The starting design is a 93-residue minibinder that lays a beta sheet across a helix of its target, archaeal ribonuclease P protein component 2.

Target sequence: MKYRIPKSMRDKKRYLKVRLIAETTFTQDEVRHALWGSLLQLVGDLGASRTQTWVSSWEEEPGEGYVRCAIPAVDTVIVALKLITEMRKSHVTFVIEGVSGTIKSLRNAPDGAKIK

Starting binder sequence: QNYQDFSDEELSELLGLSLELVRELRSEEENGIASLYVADEPFRIDEEGNPEWHLLFVLRDENSDRVRIESRLYRIANGRAEIIDSEVIEYEQ

In silico complex, binder last:
Amino acid sequence: MKYRIPKSMRDKKRYLKVRLIAETTFTQDEVRHALWGSLLQLVGDLGASRTQTWVSSWEEEPGEGYVRCAIPAVDTVIVALKLITEMRKSHVTFVIEGVSGTIKSLRNAPDGAKIK
Amino acid sequence: QNYQDFSDEELSELLGLSLELVRELRSEEENGIASLYVADEPFRIDEEGNPEWHLLFVLRDENSDRVRIESRLYRIANGRAEIIDSEVIEYEQ
Repeated sequence: MKYRIPKSMRDKKRYLKVRLIAETTFTQDEVRHALWGSLLQLVGDLGASRTQTWVSSWEEEPGEGYVRCAIPAVDTVIVALKLITEMRKSHVTFVIEGVSGTIKSLRNAPDGAKIK
Repeated sequence: QNYQDFSDEELSELLGLSLELVRELRSEEENGIASLYVADEPFRIDEEGNPEWHLLFVLRDENSDRVRIESRLYRIANGRAEIIDSEVIEYEQ
């Protein structure tokens, strides 16, 4: 008997629409480094790897982009982002504006997260 | 790293709060599966020397795919905790 993979198992990722509030700009690599460091502190090497986290695009100005991760890791990645308080000795705050299975859905919605 | 496994006594020592207040904070996690996250140092110290702690609560409804994350900033002064900012992030898994 052949194993059949449900359609929902084949859609294994989520995108977070992320904005960075800061007094200066940061590159995509700086954001990736900060996020990875926060994940390592939060869940360790194996945990961080299992999140399948990737900053898929980043616009340095105005400081926003998209983060992809595994479906069960969404809460972990959100927490990791909120725990980042400083980059290059400057105070920063990440804001999560939405969570979706596609980037298209996030670009067309004014605020995907329930923040009003 | 994940503070949800700390004893009430350990959280009391970390946050500078009484056991009673720690237990009240944890009881706000009722009505679902919840995890509490707190960093190993405060978010910042205010001008009067009071630490401000960022607490993140992940709340799950056992009967739905909804996840609610509450991000709360607490000022801790004189053994008391006051919420000075909060955000709610909700999504379906």

The binder's Tyr37, Leu56, Ile69, Ile89 and Tyr91 cover a hydrophobic stretch of the target that includes Leu42, Val74, Ile78, Val79, Leu83 and Ile96. Salt bridges join binder Arg60 to target Asp75 and binder Glu87 to target Lys82.

All structures here are predicted, and every gain or loss in binding is a computed judgment of the modelled interface, never a measurement. Each mutant is built on the best design so far, the incumbent, and substitutions always refer to the binder.

## Methionine in the sheet

What does Gln1Met/Leu56Met/Glu90Arg do? It scores far below the starting design, with no reliable binding pose. Gln1 only grazed target Gln41 and Glu90 had no stable contact, but Leu56, in the third strand, rested on target Val79, Lys82 and Leu83. Flexible methionine may fill that spot less well, though the three substitutions cannot be separated.

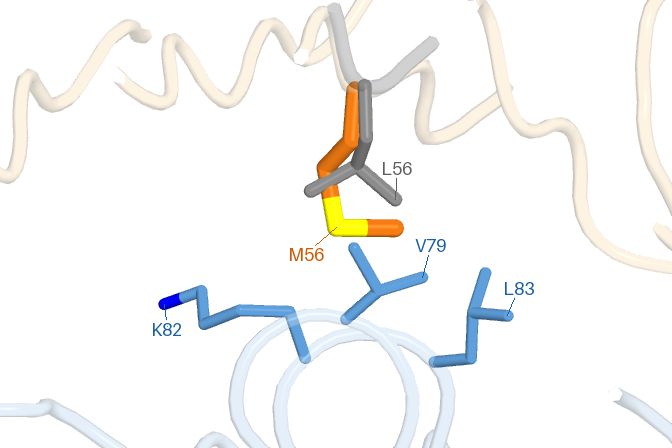
Leu56Met beside target Val79, Lys82 and Leu83, with the old side chain in gray, the new one in orange and target residues in blue. Each close-up shows one of several predicted models, with close polar atoms joined by dashes; the description keeps to bonds found in a majority of the models.

## The binder's tail

How does Glu90Arg/Glu92Phe/Gln93Glu fare? The predicted loss is large, and the complex becomes uncertain. Glu92 only brushed target Arg14, while the terminal Gln93 made backbone hydrogen bonds with target Arg14 and Ile71. Glutamate keeps the same backbone, so those bonds alone do not explain the result. Glu90Arg is shared with the previous mutant but is never tested alone.

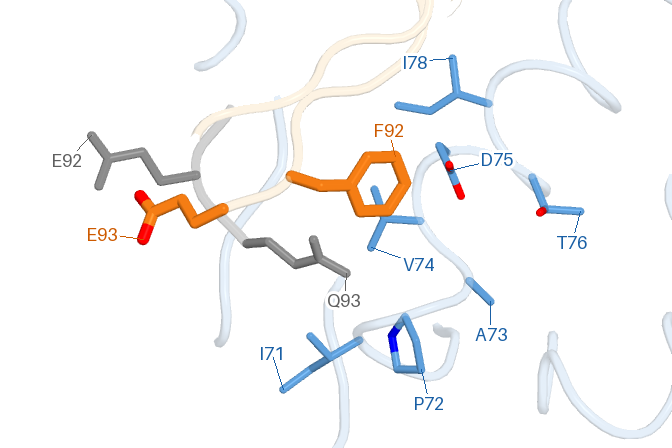
Gln93Glu and Glu92Phe, laid onto the earlier design's pose, near target Ile71, Val74, Asp75 and Ile78.

## A larger ring at 54

Does His54Tyr make a difference? It scores about level with the incumbent. His54, in the third strand, leaned on target Lys82, whereas the tyrosine finds no steady partner. That suggests the histidine contact contributes little.

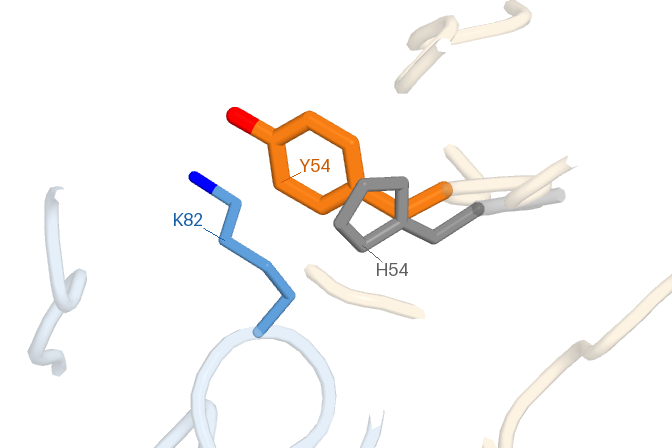
His54Tyr beside target Lys82.

## Three strands at once

What about Phe43Gln/Val58His/Val88Tyr? This mutant falls far below the incumbent and has no dependable pose. Phe43 lay against target Thr85, Val58 sat just within reach of target Asp75 and Val79, and Val88 had no regular partner. Losing the phenyl ring or crowding the helix with histidine could each be responsible.

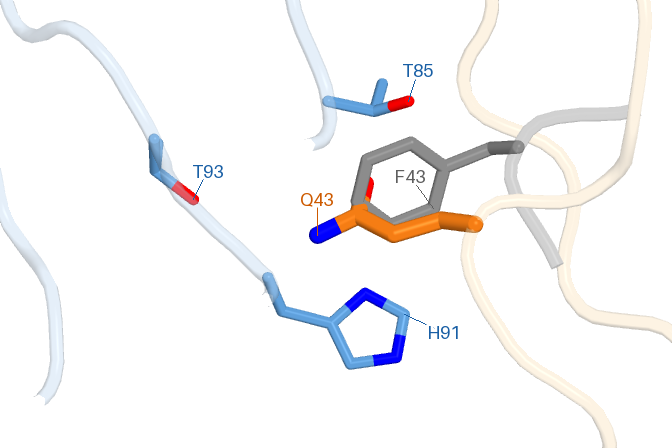
Phe43Gln near target Thr85, His91 and Thr93.

## Valine at 37

What happens with Tyr37Val alone? A large predicted loss follows, and the binder can no longer be placed with confidence. Tyr37 reached from the first strand to target Leu42 and Val79. Valine suits a strand and is hydrophobic, but is probably too short to cover this patch.

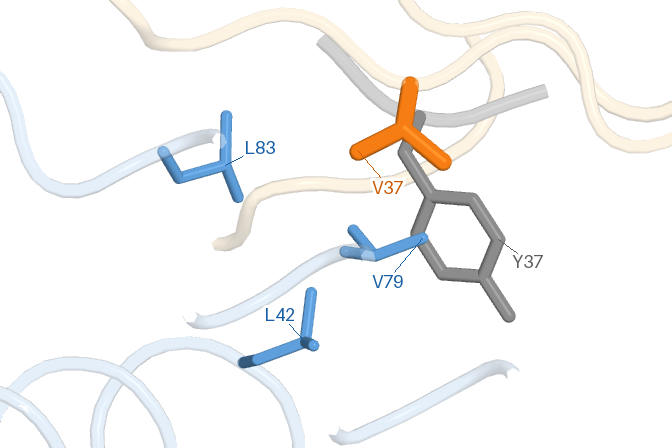
Tyr37Val facing target Leu42, Val79 and Leu83.

## Sheet and tail together

Where does Leu56Ala/Glu92Gln/Gln93Gly land? It scores far below the incumbent, without a credible pose. Alanine removes most of the side chain that met target Val79, Lys82 and Leu83, and glycine removes the one that lay on target Ile71. A gap at position 56 is a plausible cause, although the tail may share the blame.

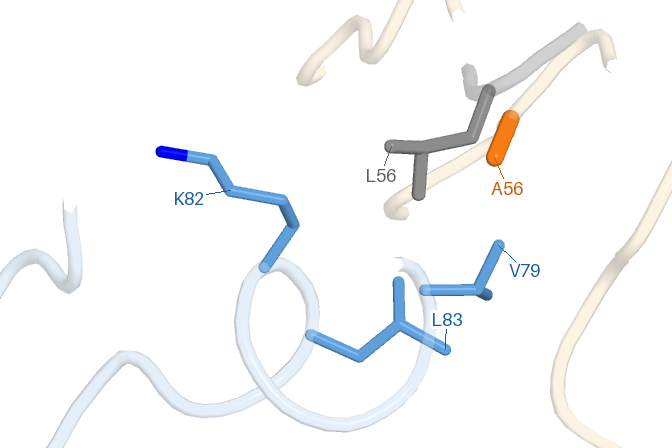
Leu56Ala facing target Val79, Lys82 and Leu83.

## Tryptophan at 56

How does Phe43Leu/Leu56Trp/Val88Leu compare? It brings a clear predicted loss. Leu43 keeps the contact with target Thr85, and Leu88 picks up target Lys116. Trp56 still meets target Val79 and Lys82 but misses Leu83, and binder His54 loses target Lys82. The bulky ring may sit awkwardly on the helix, though its effect is not isolated.

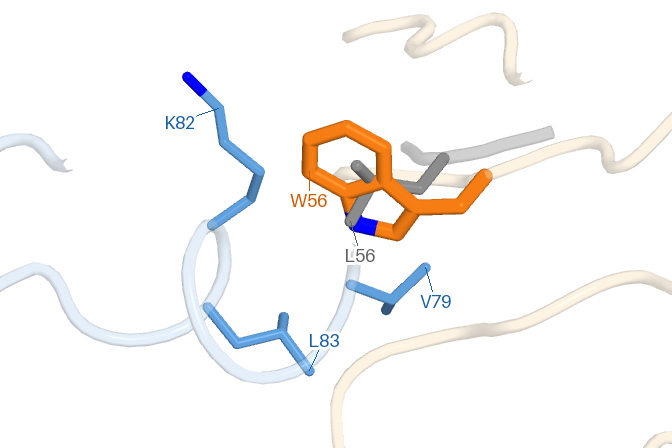
Leu56Trp against target Val79, Lys82 and Leu83.

## Positions 1, 37 and 88

What comes of Gln1Glu/Tyr37Val/Val88Gln? The mutant scores far below the incumbent, and its placement is unreliable. Gln1 and Val88 had little or no contact to lose. Tyr37Val, which takes the ring off target Leu42 and Val79, already did comparable damage alone and is probably enough to explain this.

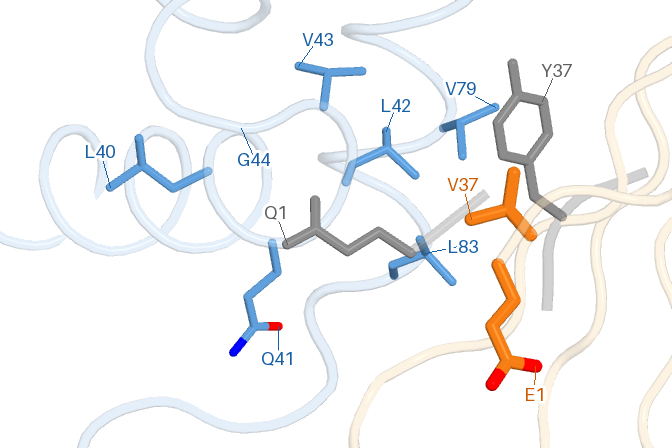
Tyr37Val and Gln1Glu, laid onto the earlier design's pose, near target Gln41, Leu42, Val79 and Leu83.

## Around Asp75 and Ile78

And Arg60Val/Ile89Leu/Tyr91His? The predicted loss is severe, with no trustworthy pose. Valine cannot keep Arg60's salt bridge to target Asp75. In the fifth strand, Ile89 covered target Ile78 and Ile96, while Tyr91 covered Val74, Ile78 and Val99 and hydrogen-bonded to the backbone of Asp75. A reshaped side chain at 89 and a smaller, more polar ring at 91 may fit this greasy surface poorly, but no single cause can be assigned.

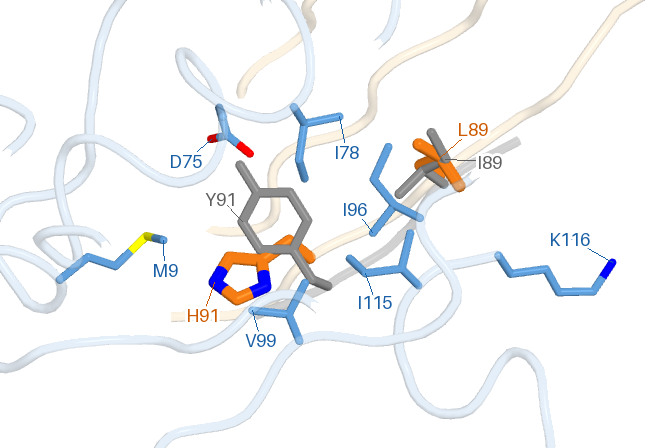
Tyr91His and Ile89Leu near target Asp75, Ile78, Ile96 and Val99.

## Methionine at 86

Does Ser86Met matter? It scores clearly above the starting design and becomes the incumbent. Neither serine nor methionine at this fifth-strand position steadily touches the target, so contacts do not explain the gain.

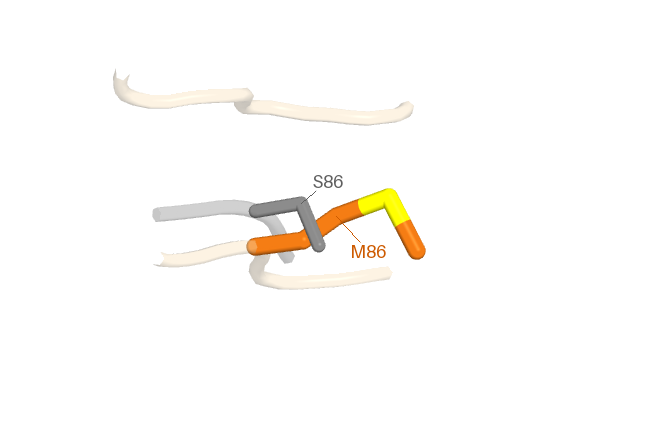
Ser86Met, with no target residue close enough to be drawn.

## A charge at 58

What does Val58Glu do to the new incumbent? It produces a large predicted loss and leaves the pose in doubt. Val58 only lightly touched target Asp75 and Val79, but glutamate would put a negative charge beside an acid and a hydrophobic side chain. With the earlier histidine mutant, this suggests the spot favors something small and nonpolar.

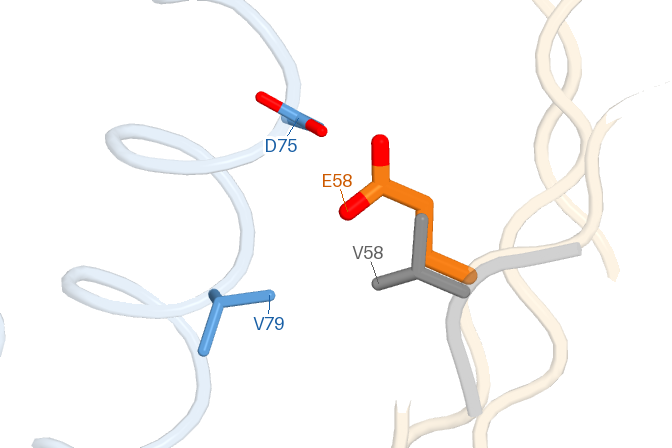
Val58Glu, laid onto the earlier design's pose, beside target Asp75 and Val79.

## Position 54 alongside Met86

Does His54Tyr behave differently with Met86 present? The prediction again stays about the same, so the incumbent stands. Here the histidine only skims target Lys82, and the tyrosine settles on target Thr85 instead, an exchange with no evident benefit.

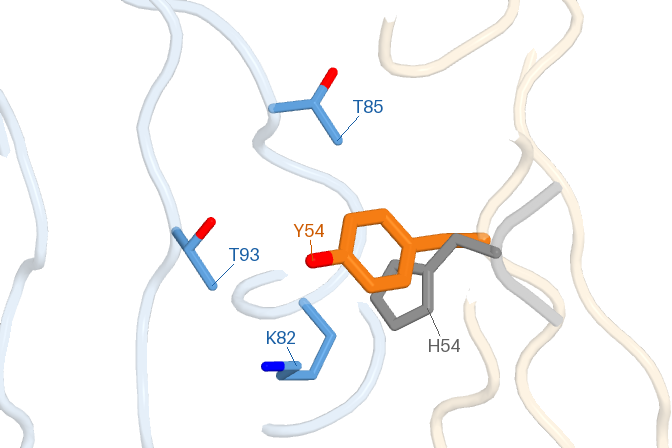
His54Tyr near target Lys82, Thr85 and Thr93.

## Valine at 92

How about Glu92Val? It scores on a par with the incumbent and is not kept. Both side chains only brush target Arg14, so the charge seems dispensable. Binder Leu56 firms up its contact with target Val79, to no apparent effect.

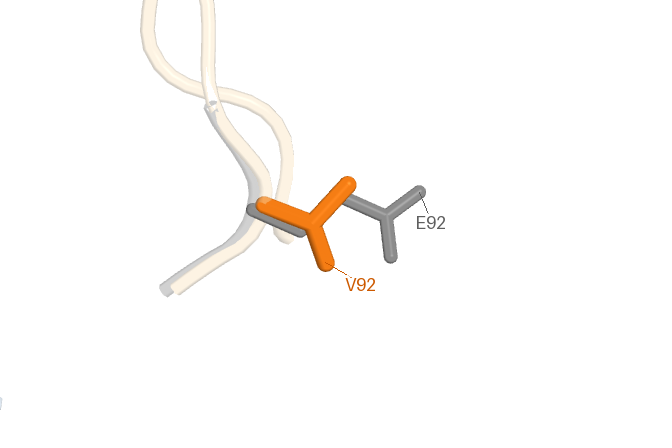
Glu92Val, with no target residue near enough to be shown.

## Lysine at 66

Does Arg66Lys shift anything? There is no appreciable predicted change, and the incumbent stays. The substitution preserves a positive charge in the fourth strand, where neither residue has a lasting target contact.

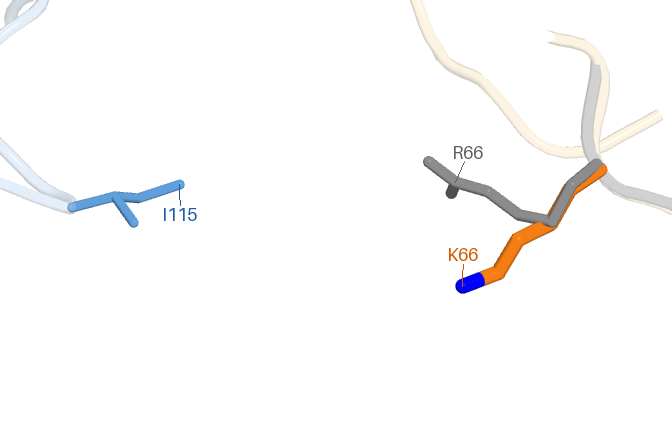
Arg66Lys near target Ile115.

## Three polar positions

What follows from Arg60Ser/Ser71Thr/Glu87Gln? A clear predicted gain makes this the incumbent. Ser60 gives up the salt bridge to target Asp75, while Thr71 packs against target Lys82, which serine only grazed. Gln87 trades its salt bridge with Lys82 for a hydrogen bond, lies against target Lys82, Val95 and Ile96, and hydrogen-bonds to the Ile96 backbone. An amide can both donate and accept hydrogen bonds, which may suit this junction of helix and strand.

The pose also shifts. Binder Phe43 gains target Glu86, and His54 packs on and hydrogen-bonds to target Thr85. Binder Tyr3 leaves target Gln41 and Leu42, and Ile69 leaves target Ile78. The credit belongs to the substitutions as a group.

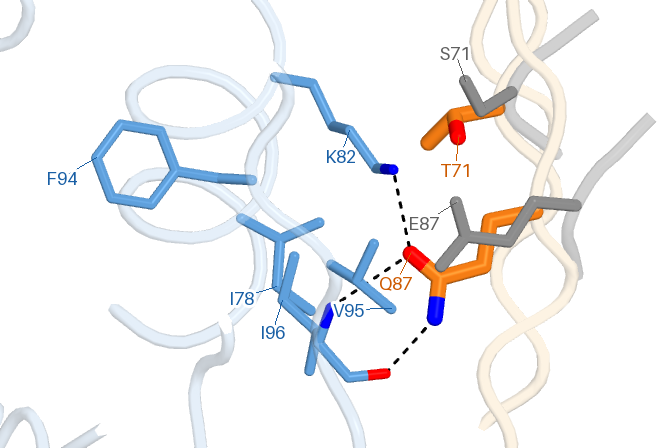
Glu87Gln and Ser71Thr near target Ile78, Lys82, Val95 and Ile96.

## A loop and two strands

What does Ala39Lys/His54Tyr/Arg80Ser bring? It scores clearly above the incumbent and replaces it. Lys39 reaches from a loop to hydrogen-bond with target Gln41, where alanine had no partner. Tyr54 stays on target Thr85 but loses histidine's hydrogen bond, and position 80 has no steady contact before or after. Binder Tyr3 returns to target Gln41 and Leu42 and adds Leu83. Since His54Tyr was neutral twice, Lys39 is a tempting explanation, but it is not tested alone.

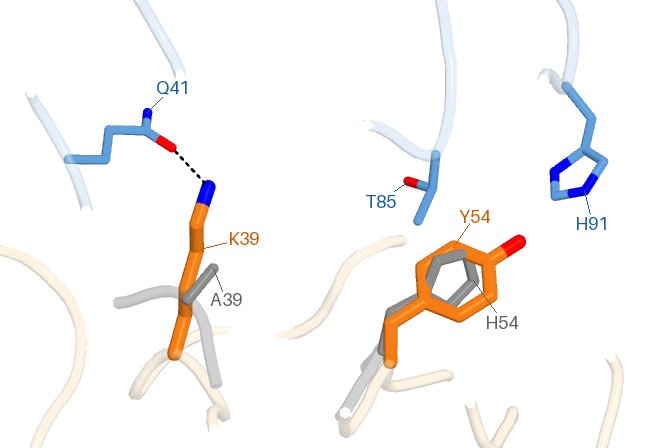
His54Tyr and Ala39Lys near target Gln41, Thr85 and His91.

## What this target wants

The best design carries Ala39Lys/His54Tyr/Arg60Ser/Ser71Thr/Arg80Ser/Ser86Met/Glu87Gln. It scores far above the start, with a confidently predicted interface.

Final binder sequence: QNYQDFSDEELSELLGLSLELVRELRSEEENGIASLYVKDEPFRIDEEGNPEWYLLFVLSDENSDRVRIETRLYRIANGSAEIIDMQVIEYEQ

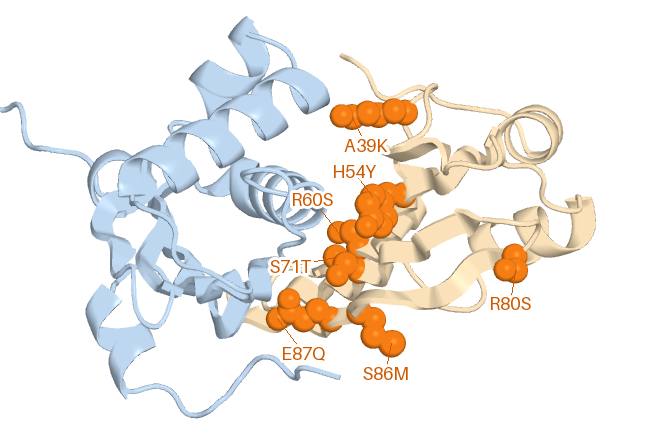
The whole final complex, with the target in pale blue, the binder in pale orange and side chains that differ from the start as orange spheres.

The predictions favor a well-fitted hydrophobic sheet over the target's helix. That means a large aromatic at binder position 37 for target Leu42, Val79 and Leu83, and a small nonpolar residue at 58 beside target Val79. Binder Leu56 over target Val79, Lys82 and Leu83, Ile89 on Ile78 and Ile96, and Tyr91 on Val74 and Val99 also look worth keeping, though they were only changed in combination.

Around that core, the favored design surrounds target Lys82 with binder Thr71, Gln87 and a salt bridge from Asp85. It holds target Gln41 with binder Lys39, Tyr3 and the backbone of the first two residues. Neither original salt bridge appears essential, position 54 accepts histidine or tyrosine, and methionine is preferred at 86 for reasons the contacts do not reveal.

The predictions argue most directly against shrinking Tyr37 or placing an acid at 58, and more tentatively against resizing Leu56 or changing several tail residues at once.